Designing a nanobody against aminodeoxychorismate/anthranilate synthase component II

An isoleucine in a surface loop lies at the heart of this binding site, with a methionine beside it and a proline close by. The target is aminodeoxychorismate/anthranilate synthase component II from Flavobacteriales, and the binder is a nanobody (VHH). All structures and effects on binding described here are computed, not measured.

Target sequence: MQQILLIDNFDSFTYNVKHYLTSLGAQVQVVRNNVEILNLSDYDKIVLSPGPGLPADAGRMMSLIREIGGEIPVLGICLGMQAISVHLGGEIFNQENVKHGVQESVSCGDSELFRGLPNEIEVGLYHSWAVKEHSNYSVTARSASGAIMAIENTEQKLYGVQFHPESIMTPNGMEILENFLRLR

Starting nanobody: QVQLQESGGGLVQAGGSLRLSCAASGTFSRIIAMGWYRQAPGKEREFVATIFSDGFTNYADSVKGRFTISRDNAKNTVYLQMNSLKPEDTAVYYCAVVVRLPGSKRSSKSYWGQGTQVTVSS

Co-folded model of the target and the binder:
């Protein structure tokens, strides 16, 4: 039975994420991004929720990623992926074509997060910020326009998705979260 | 392969109530989740409420306390009771469902209704 720390960046979807993880057999503790975590060794994995604004303004999230130091797997969703990119030295930027409340097709690359899924999946998008390529992480999914939709650095056990696996707009979201829970 | 039939929209004065319904039919092995989204003129589609097959519900902050999502599992139907309506609730409301499809491809798939107009006058 896995112990999951879910960092809530004050997002209305955080409890959908918790529900999916609980349905997959995990025990989930939700903690807001402004609360100090007393013992990281109590958790098997960490999930970073979506949320408003920029990673630097999301309470303790950036310092938490540094404290983990690659010891346990971390999944960042939307804002959480952007935080992982910034932590690894990447850049984020504001898109000219903002994608809020839309469903798009994404091509899945070689990643354990996409094990057993179709080569292309439908995903829900709610973001205006995107990430750039960087040598410290691999791009594991892209939209048809080439926008980065997933990144990872498996050495540091960091995984990010730009889309919302917790949304009805992402019908394979439960399978992606299940694959994350199966990571070692 | 999945059809959604929405009903219950219309025109109502501020402070009033409406109840939306949406029935799912077609070919699927089970329903994972059902929900409601809405889209106001000139805005993107936004989340309103979700109900999962086990009865767990979640709501957008803007509707908590005023809207209630429920379901009738025997009829594969989801309902949205909308109380204390405000002009800001004016939108096209879309039913959505995530199902597990039968057959060799076991992936889940989303289906969307055609939308029903809700107009709240001041």
């Amino acid at each position: 039975m896995q112990q999951i720390l879910l960092i809530d960046n004050f997002d209305s979807f955080t409890y959908n994420v918790k529900h999916y993880l609980t349905s997959l057999g995990a025990q989930v503790q939700v903690v807001r991004n402004n609360v100090e975590i007393l013992n990281l060794s109590d958790y098997d994995k960490i999930v970073l929720s979506p949320g408003p604004g920029l990673p630097a303004d999301a309470g303790r999230m950036m310092s938490l990623i540094r404290e983990i130091g690659g010891e346990i797997p971390v999944l960042g969703i939307c804002l959480g992926m952007q935080a992982i990119s910034v932590h690894l030295g990447g850049e984020i930027f504001n898109q000219e074509n903002v994608k809020h409340g839309v469903q798009e097709s994404v091509s899945c690359g070689d990643s354990e997060l996409f094990r057993g899924l179709p080569n292309e999946i439908e995903v829900g998008l709610y973001h205006s910020w995107a990430v750039k390529e960087h040598s410290n992480y691999s791009v594991t999914a892209r939209s048809a326009s080439g926008a980065i939709m997933a990144i990872e650095n498996t050495e540091q056990k960091l995984y990010g998705v730009q889309f919302h696996p917790e949304s009805i707009m992402t019908p394979n979201g439960m399978e992606i979260l299940e694959n994350f829970l199966r990571l070692r | 392969q999945v059809q959604l039939q929405e009903s219950g929209g219309g025109l109502v004065q501020a402070g009033g109530s409406l109840r939306l319904s949406c029935a799912a039919s077609g070919t699927f092995s089970r329903i994972i989740a059902m929900g409601w989204y809405r889209q106001a003129p000139g805005k993107e589609r936004e989340f309103v409420a979700t109900i999962f097959s086990d009865g767990f519900t979640n709501y957008a902050d803007s509707v908590k306390g005023r809207f209630t999502i429920s379901r009738d599992n025997a009829k594969n139907t989801v309902y949205l009771q909308m109380n204390s309506l405000k002009p800001e609730d004016t939108a096209v409301y879309y039913c959505a469902v995530v199902v597990r499809l039968p057959g060799s491809k076991r992936s889940s798939k989303s289906y969307w209704g055609q939308g029903t107009q809700v107009t709240v006058s001041s």

Residues are numbered sequentially along each chain, without an antibody numbering scheme. At the start, the nanobody's framework and CDR3 surround the target loop that carries I168, M169 and P171. CDR2 lies along the target helix bearing Y15, N16, H19 and Y20, while CDR3 also reaches target E175. Each variant is made from, and compared with, the best design so far, which we call the working design.

1. S110T changes a CDR3 serine that hydrogen-bonds to the backbone of target I168 and rests against P171. Per the model, binding moves upward, and this becomes the working design. Threonine keeps the backbone bond but gives up the packing with P171. Elsewhere, binder Y37 gains a hydrogen bond to target Y126, and the backbone of binder R106 gains one to target N172. The branched side chain may hold its hydroxyl more firmly in the bonding position.

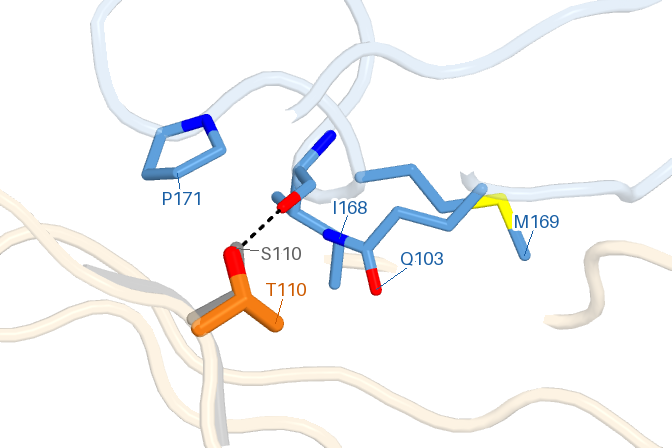
S110T beside target Q103, I168, M169 and P171, with the old side chain in gray, the new one in orange and target residues in blue. Dashes in these pictures mark polar contacts in a single prediction; the discussion ignores those that don't recur across predictions.

2. K109F puts an aromatic ring in place of a CDR3 lysine that only grazes target P171. The mutation probably makes no difference to predicted binding, and it is not kept. Phenylalanine makes equally little contact, while binder R106 trades a hydrogen bond with the backbone of target E175 for one with G116. The ring seems to find little surface to bury against.

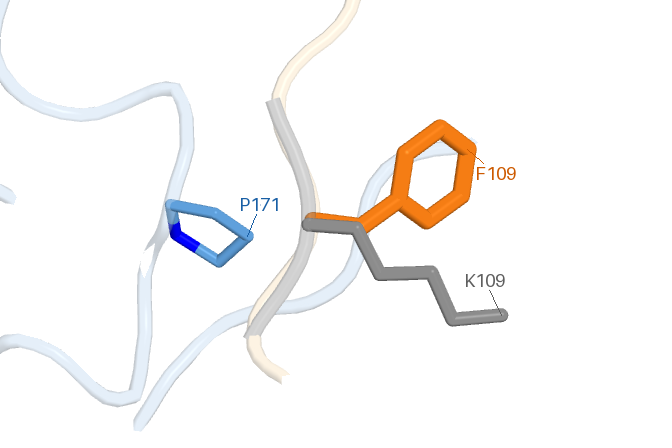
K109F with target P171.

3. R100Q removes the charge from a CDR3 arginine that forms a salt bridge with target E175. As far as modelled binding goes, the mutation is neutral, so arginine stays. Glutamine hardly reaches E175. Since the bridge disappears at no evident cost, it probably contributes little, as is common when water competes for a pair of charges.

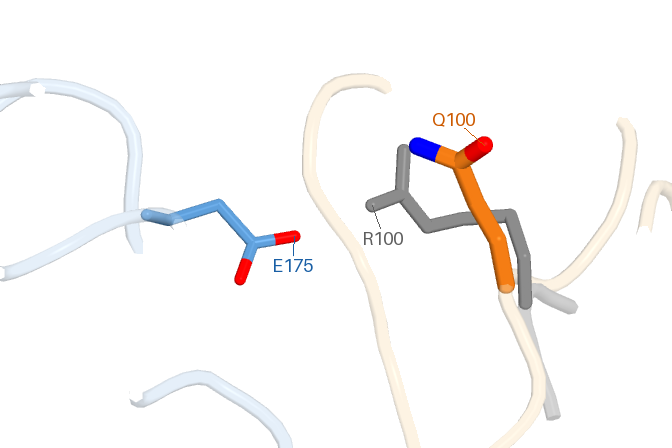
R100Q with target E175.

4. V98A trims a CDR3 valine that lies against target I168 and P171. This variant is predicted to bind more strongly than the working design, and replaces it. Alanine only brushes those residues, but binder A33 now meets target I168, binder F56 meets target N16, and binder K109 forms a salt bridge with target E122. Hydrogen bonds from binder Y37 to target S167 and from binder R106 to the backbone of target E175 are lost. A smaller residue may let the surrounding surface settle closer to the target.

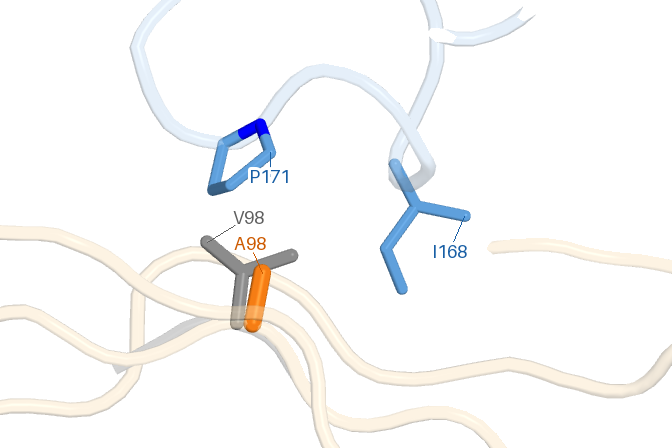
V98A beside target I168 and P171.

5. S108A takes the hydroxyl off a CDR3 serine that, in the working design, sits against target P171. Computed binding rises, and the mutation is carried forward. Alanine retains the contact, and binder R106 is no longer close to the similarly charged target R182. A methyl group plausibly suits the nonpolar proline ring better than a hydroxyl does. Relief of charge repulsion is a less secure explanation, because the arginines are close again in a later structure.

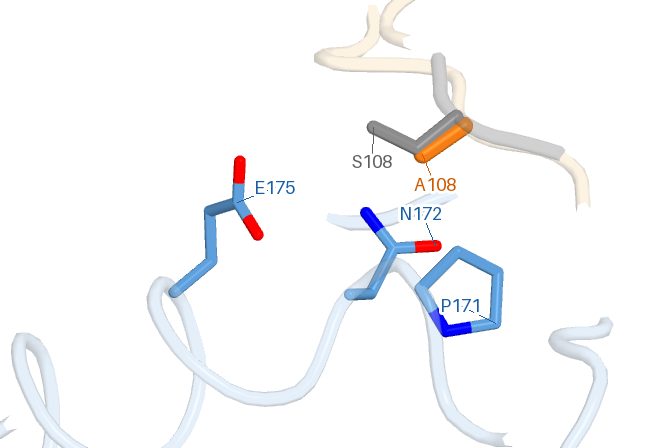
S108A among target P171, N172 and E175.

6. S107E introduces a negative charge at a CDR3 serine in marginal contact with target P118. Binding is expected to stay about the same, and the working design keeps its serine. Glutamate also just skims P118, although binder T110 gains packing against target I168. Position 107 appears too peripheral for this change to matter.

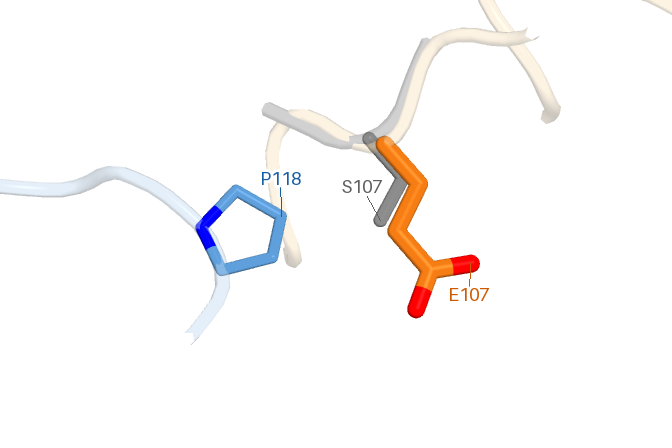
S107E with target P118.

7. N58S shortens a CDR2 asparagine that hydrogen-bonds to the backbone of target S12 and both bonds to and leans on target N16. For predicted binding, the mutation is beneficial, and it joins the working design. Serine keeps only the hydrogen bond to N16. Binder D61, in the framework, now bonds to target S12, while binder F52 loses its packing with target H19. The shorter side chain may give the framework room to approach S12 while still satisfying N16.

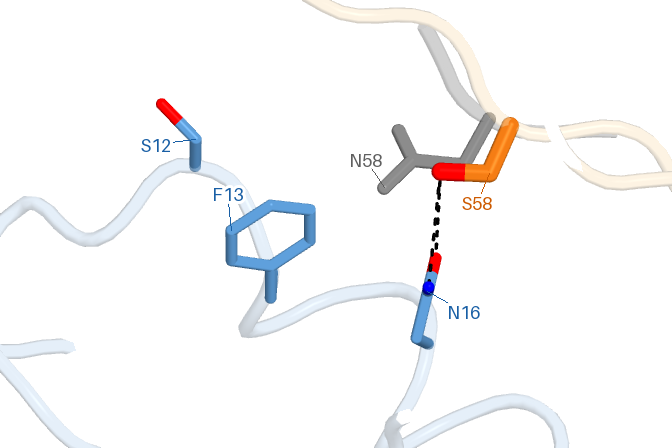
N58S among target S12, F13 and N16.

8. T110Y places a large aromatic residue where the binder's threonine hydrogen-bonds to the backbone of target I168. This variant is predicted to bind far more weakly than the working design and is set aside. The computation yields no reliable arrangement of the complex, so there are no new contacts to interpret. A reasonable guess is that tyrosine cannot fit so close to the target backbone.

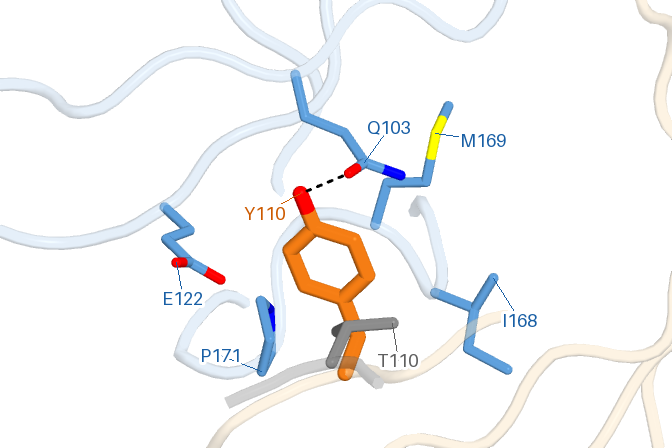
T110Y with target Q103, E122, I168, M169 and P171.

9. K109E reverses the charge of the CDR3 lysine that lightly touches target P171. Per the model, binding moves downward, so lysine remains. Glutamate touches P171 just as lightly, and the contacts do not explain the loss. Because uncharged phenylalanine is tolerated here, the trouble may be the added negative charge, perhaps through repulsion from target E122.

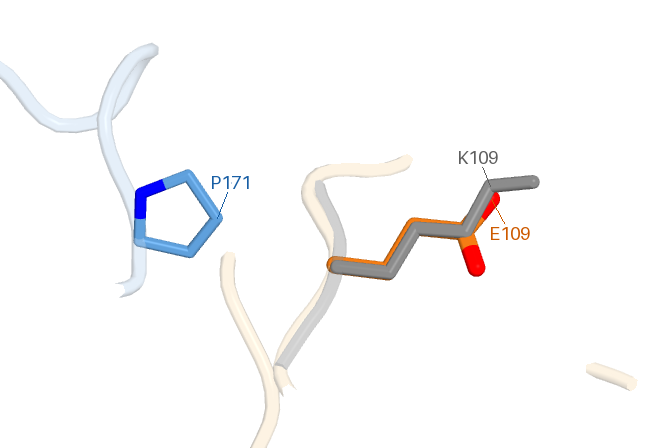
K109E with target P171.

10. R100K exchanges the CDR3 arginine paired with target E175 for the other strongly basic residue. The mutation probably leaves modelled binding unchanged, and it is not adopted. Lysine preserves the salt bridge, and binder F52 regains its contact with target H19. With both lysine and glutamine performing like arginine, this position looks permissive.

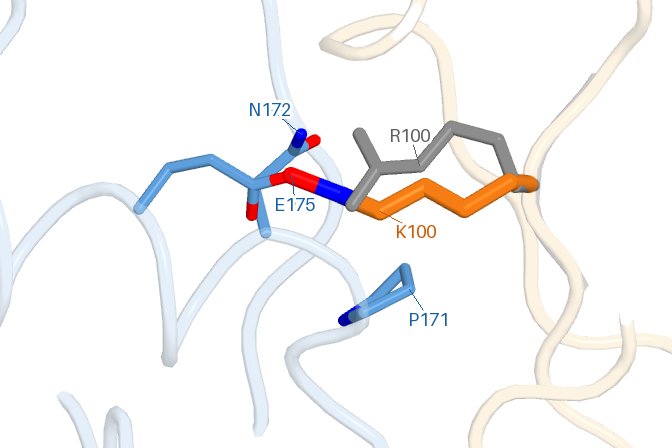
R100K near target P171, N172 and E175.

11. G35L adds a bulky side chain at a CDR1 glycine that scarcely contacts target I168. As far as computed binding goes, the mutation is strongly detrimental, and glycine is retained. Leucine does pack against I168, but binder Y37 loses both its own contact with I168 and its hydrogen bond to target S167, which the working design has by now regained. Binder F56 also parts from target N16. The space left by glycine is probably what lets the target isoleucine seat properly.

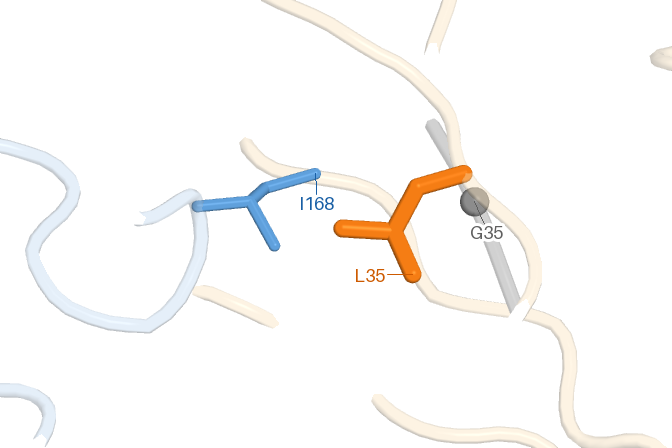
G35L with target I168.

12. F56Y adds a hydroxyl to a CDR2 phenylalanine lying across target N16 and H19. This variant is predicted to bind about as strongly as the working design, which stays as it is. Tyrosine keeps the H19 contact and hydrogen-bonds to the backbone of target Y15, but no longer packs against N16. The gain and the loss may simply cancel.

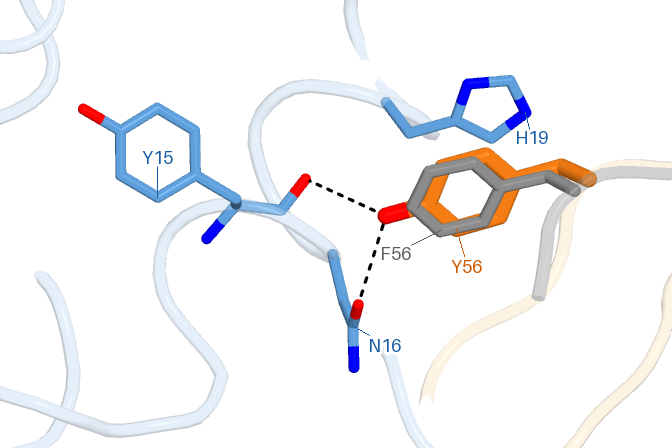
F56Y beside target Y15, N16 and H19.

13. T110M substitutes a long, flexible side chain for the CDR3 threonine bonded to the backbone of target I168. Modelled binding falls steeply, and the mutation is dropped. Methionine lies against target I168 and M169, but the backbone bond is gone. So are the hydrogen bonds from binder Y37 to target S167 and from binder W112 to target Q103. The extra bulk seems to push these neighbouring partners apart.

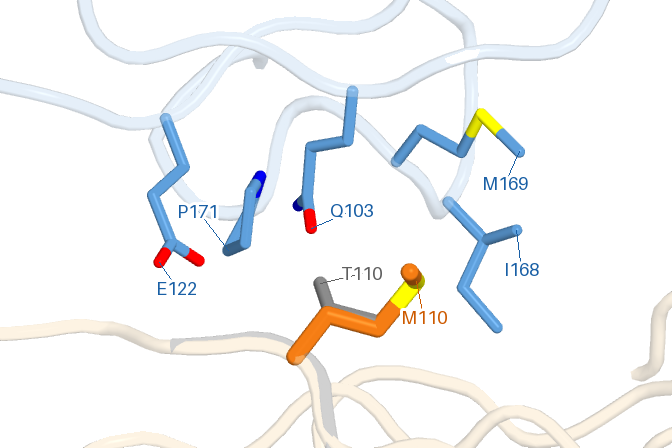
T110M with target Q103, E122, I168, M169 and P171.

14. T110L replaces the same threonine, with its bond to the target I168 backbone, by a branched hydrocarbon. The prediction is that this impairs binding, though less severely than methionine, and threonine stays. Leucine contacts target Q103, I168 and M169, yet forfeits the same hydrogen bonds as methionine. Added nonpolar contact apparently cannot pay for disrupting them.

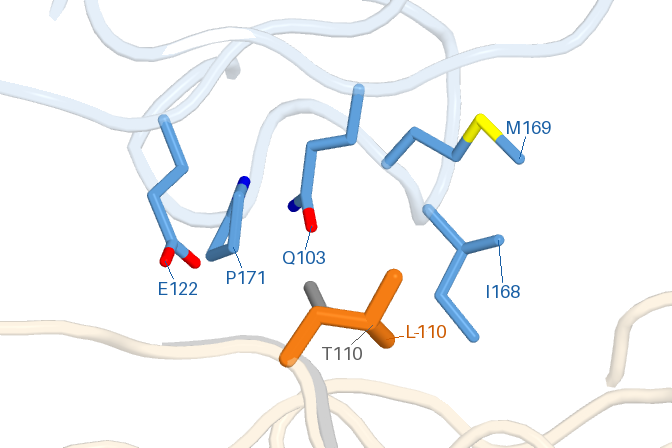
T110L with target Q103, E122, I168, M169 and P171.

15. M34E puts an acid in place of a CDR1 methionine at the fringe of target I168. For predicted binding, the mutation is neutral, and it is not carried forward. Glutamate has similarly slight contact with I168, and binder F56 loses its packing with target N16. This side chain usually points into a nanobody's core, which could explain the indifference, although a buried charge might harm folding.

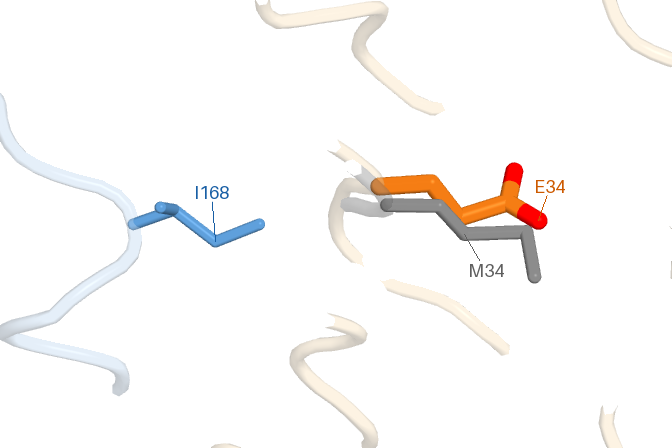
M34E with target I168.

16. T110S restores the original serine in place of the threonine that bonds to the backbone of target I168. This variant is computed to bind more weakly than the working design, so threonine is kept. Serine holds the backbone bond and again rests on target P171. Binder A98 shifts its packing from target I168 to P171, binder A96 meets I168, and binder F52 meets target H19. Binder F56 and D61 lose their contacts with target N16 and S12, respectively. As in the first variant, threonine's methyl group seems to help position the wider interface.

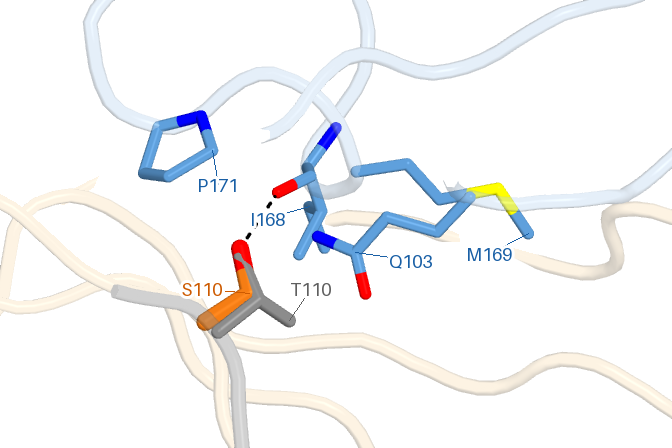
T110S with target Q103, I168, M169 and P171.

The best design overall is N58S+V98A+S108A+T110S. It is predicted to bind far better than the starting nanobody, and its interface is modelled with confidence.

Final nanobody: QVQLQESGGGLVQAGGSLRLSCAASGTFSRIIAMGWYRQAPGKEREFVATIFSDGFTSYADSVKGRFTISRDNAKNTVYLQMNSLKPEDTAVYYCAVAVRLPGSKRSAKTYWGQGTQVTVSS

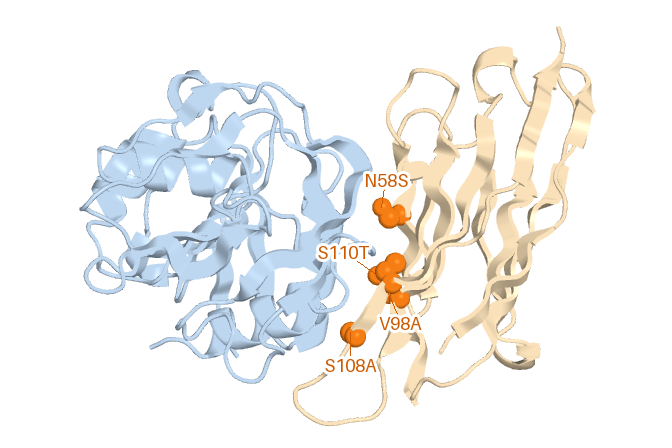
The final complex, with the target in pale blue, the binder in pale orange and side chains that differ from the start as orange spheres.

The predictions favor a binder that makes room for target I168 and hydrogen-bonds around it. Binder A33, Y37, T50 and A98 enclose that isoleucine, and Y37 and W112 cover target M169. Binder Y37 also bonds to target Y126 and S167, and binder W112 to target Q103. Small residues suit this region: glycine at binder position 35, alanine at 98, and alanine at 108 against target P171. Position 110 does best with threonine, a compact side chain whose hydroxyl reaches the target backbone.

Along the target helix, the predictions favor serine at binder position 58, bonded to target N16 with binder D61 reaching target S12, and they accept either phenylalanine or tyrosine at 56. Binder positions 100 and 107 tolerate the changes tried. The things to avoid are bulk at 35 or 110, a negative charge at 109, and hydrophobic contact gained at the expense of the hydrogen bonds around the target loop.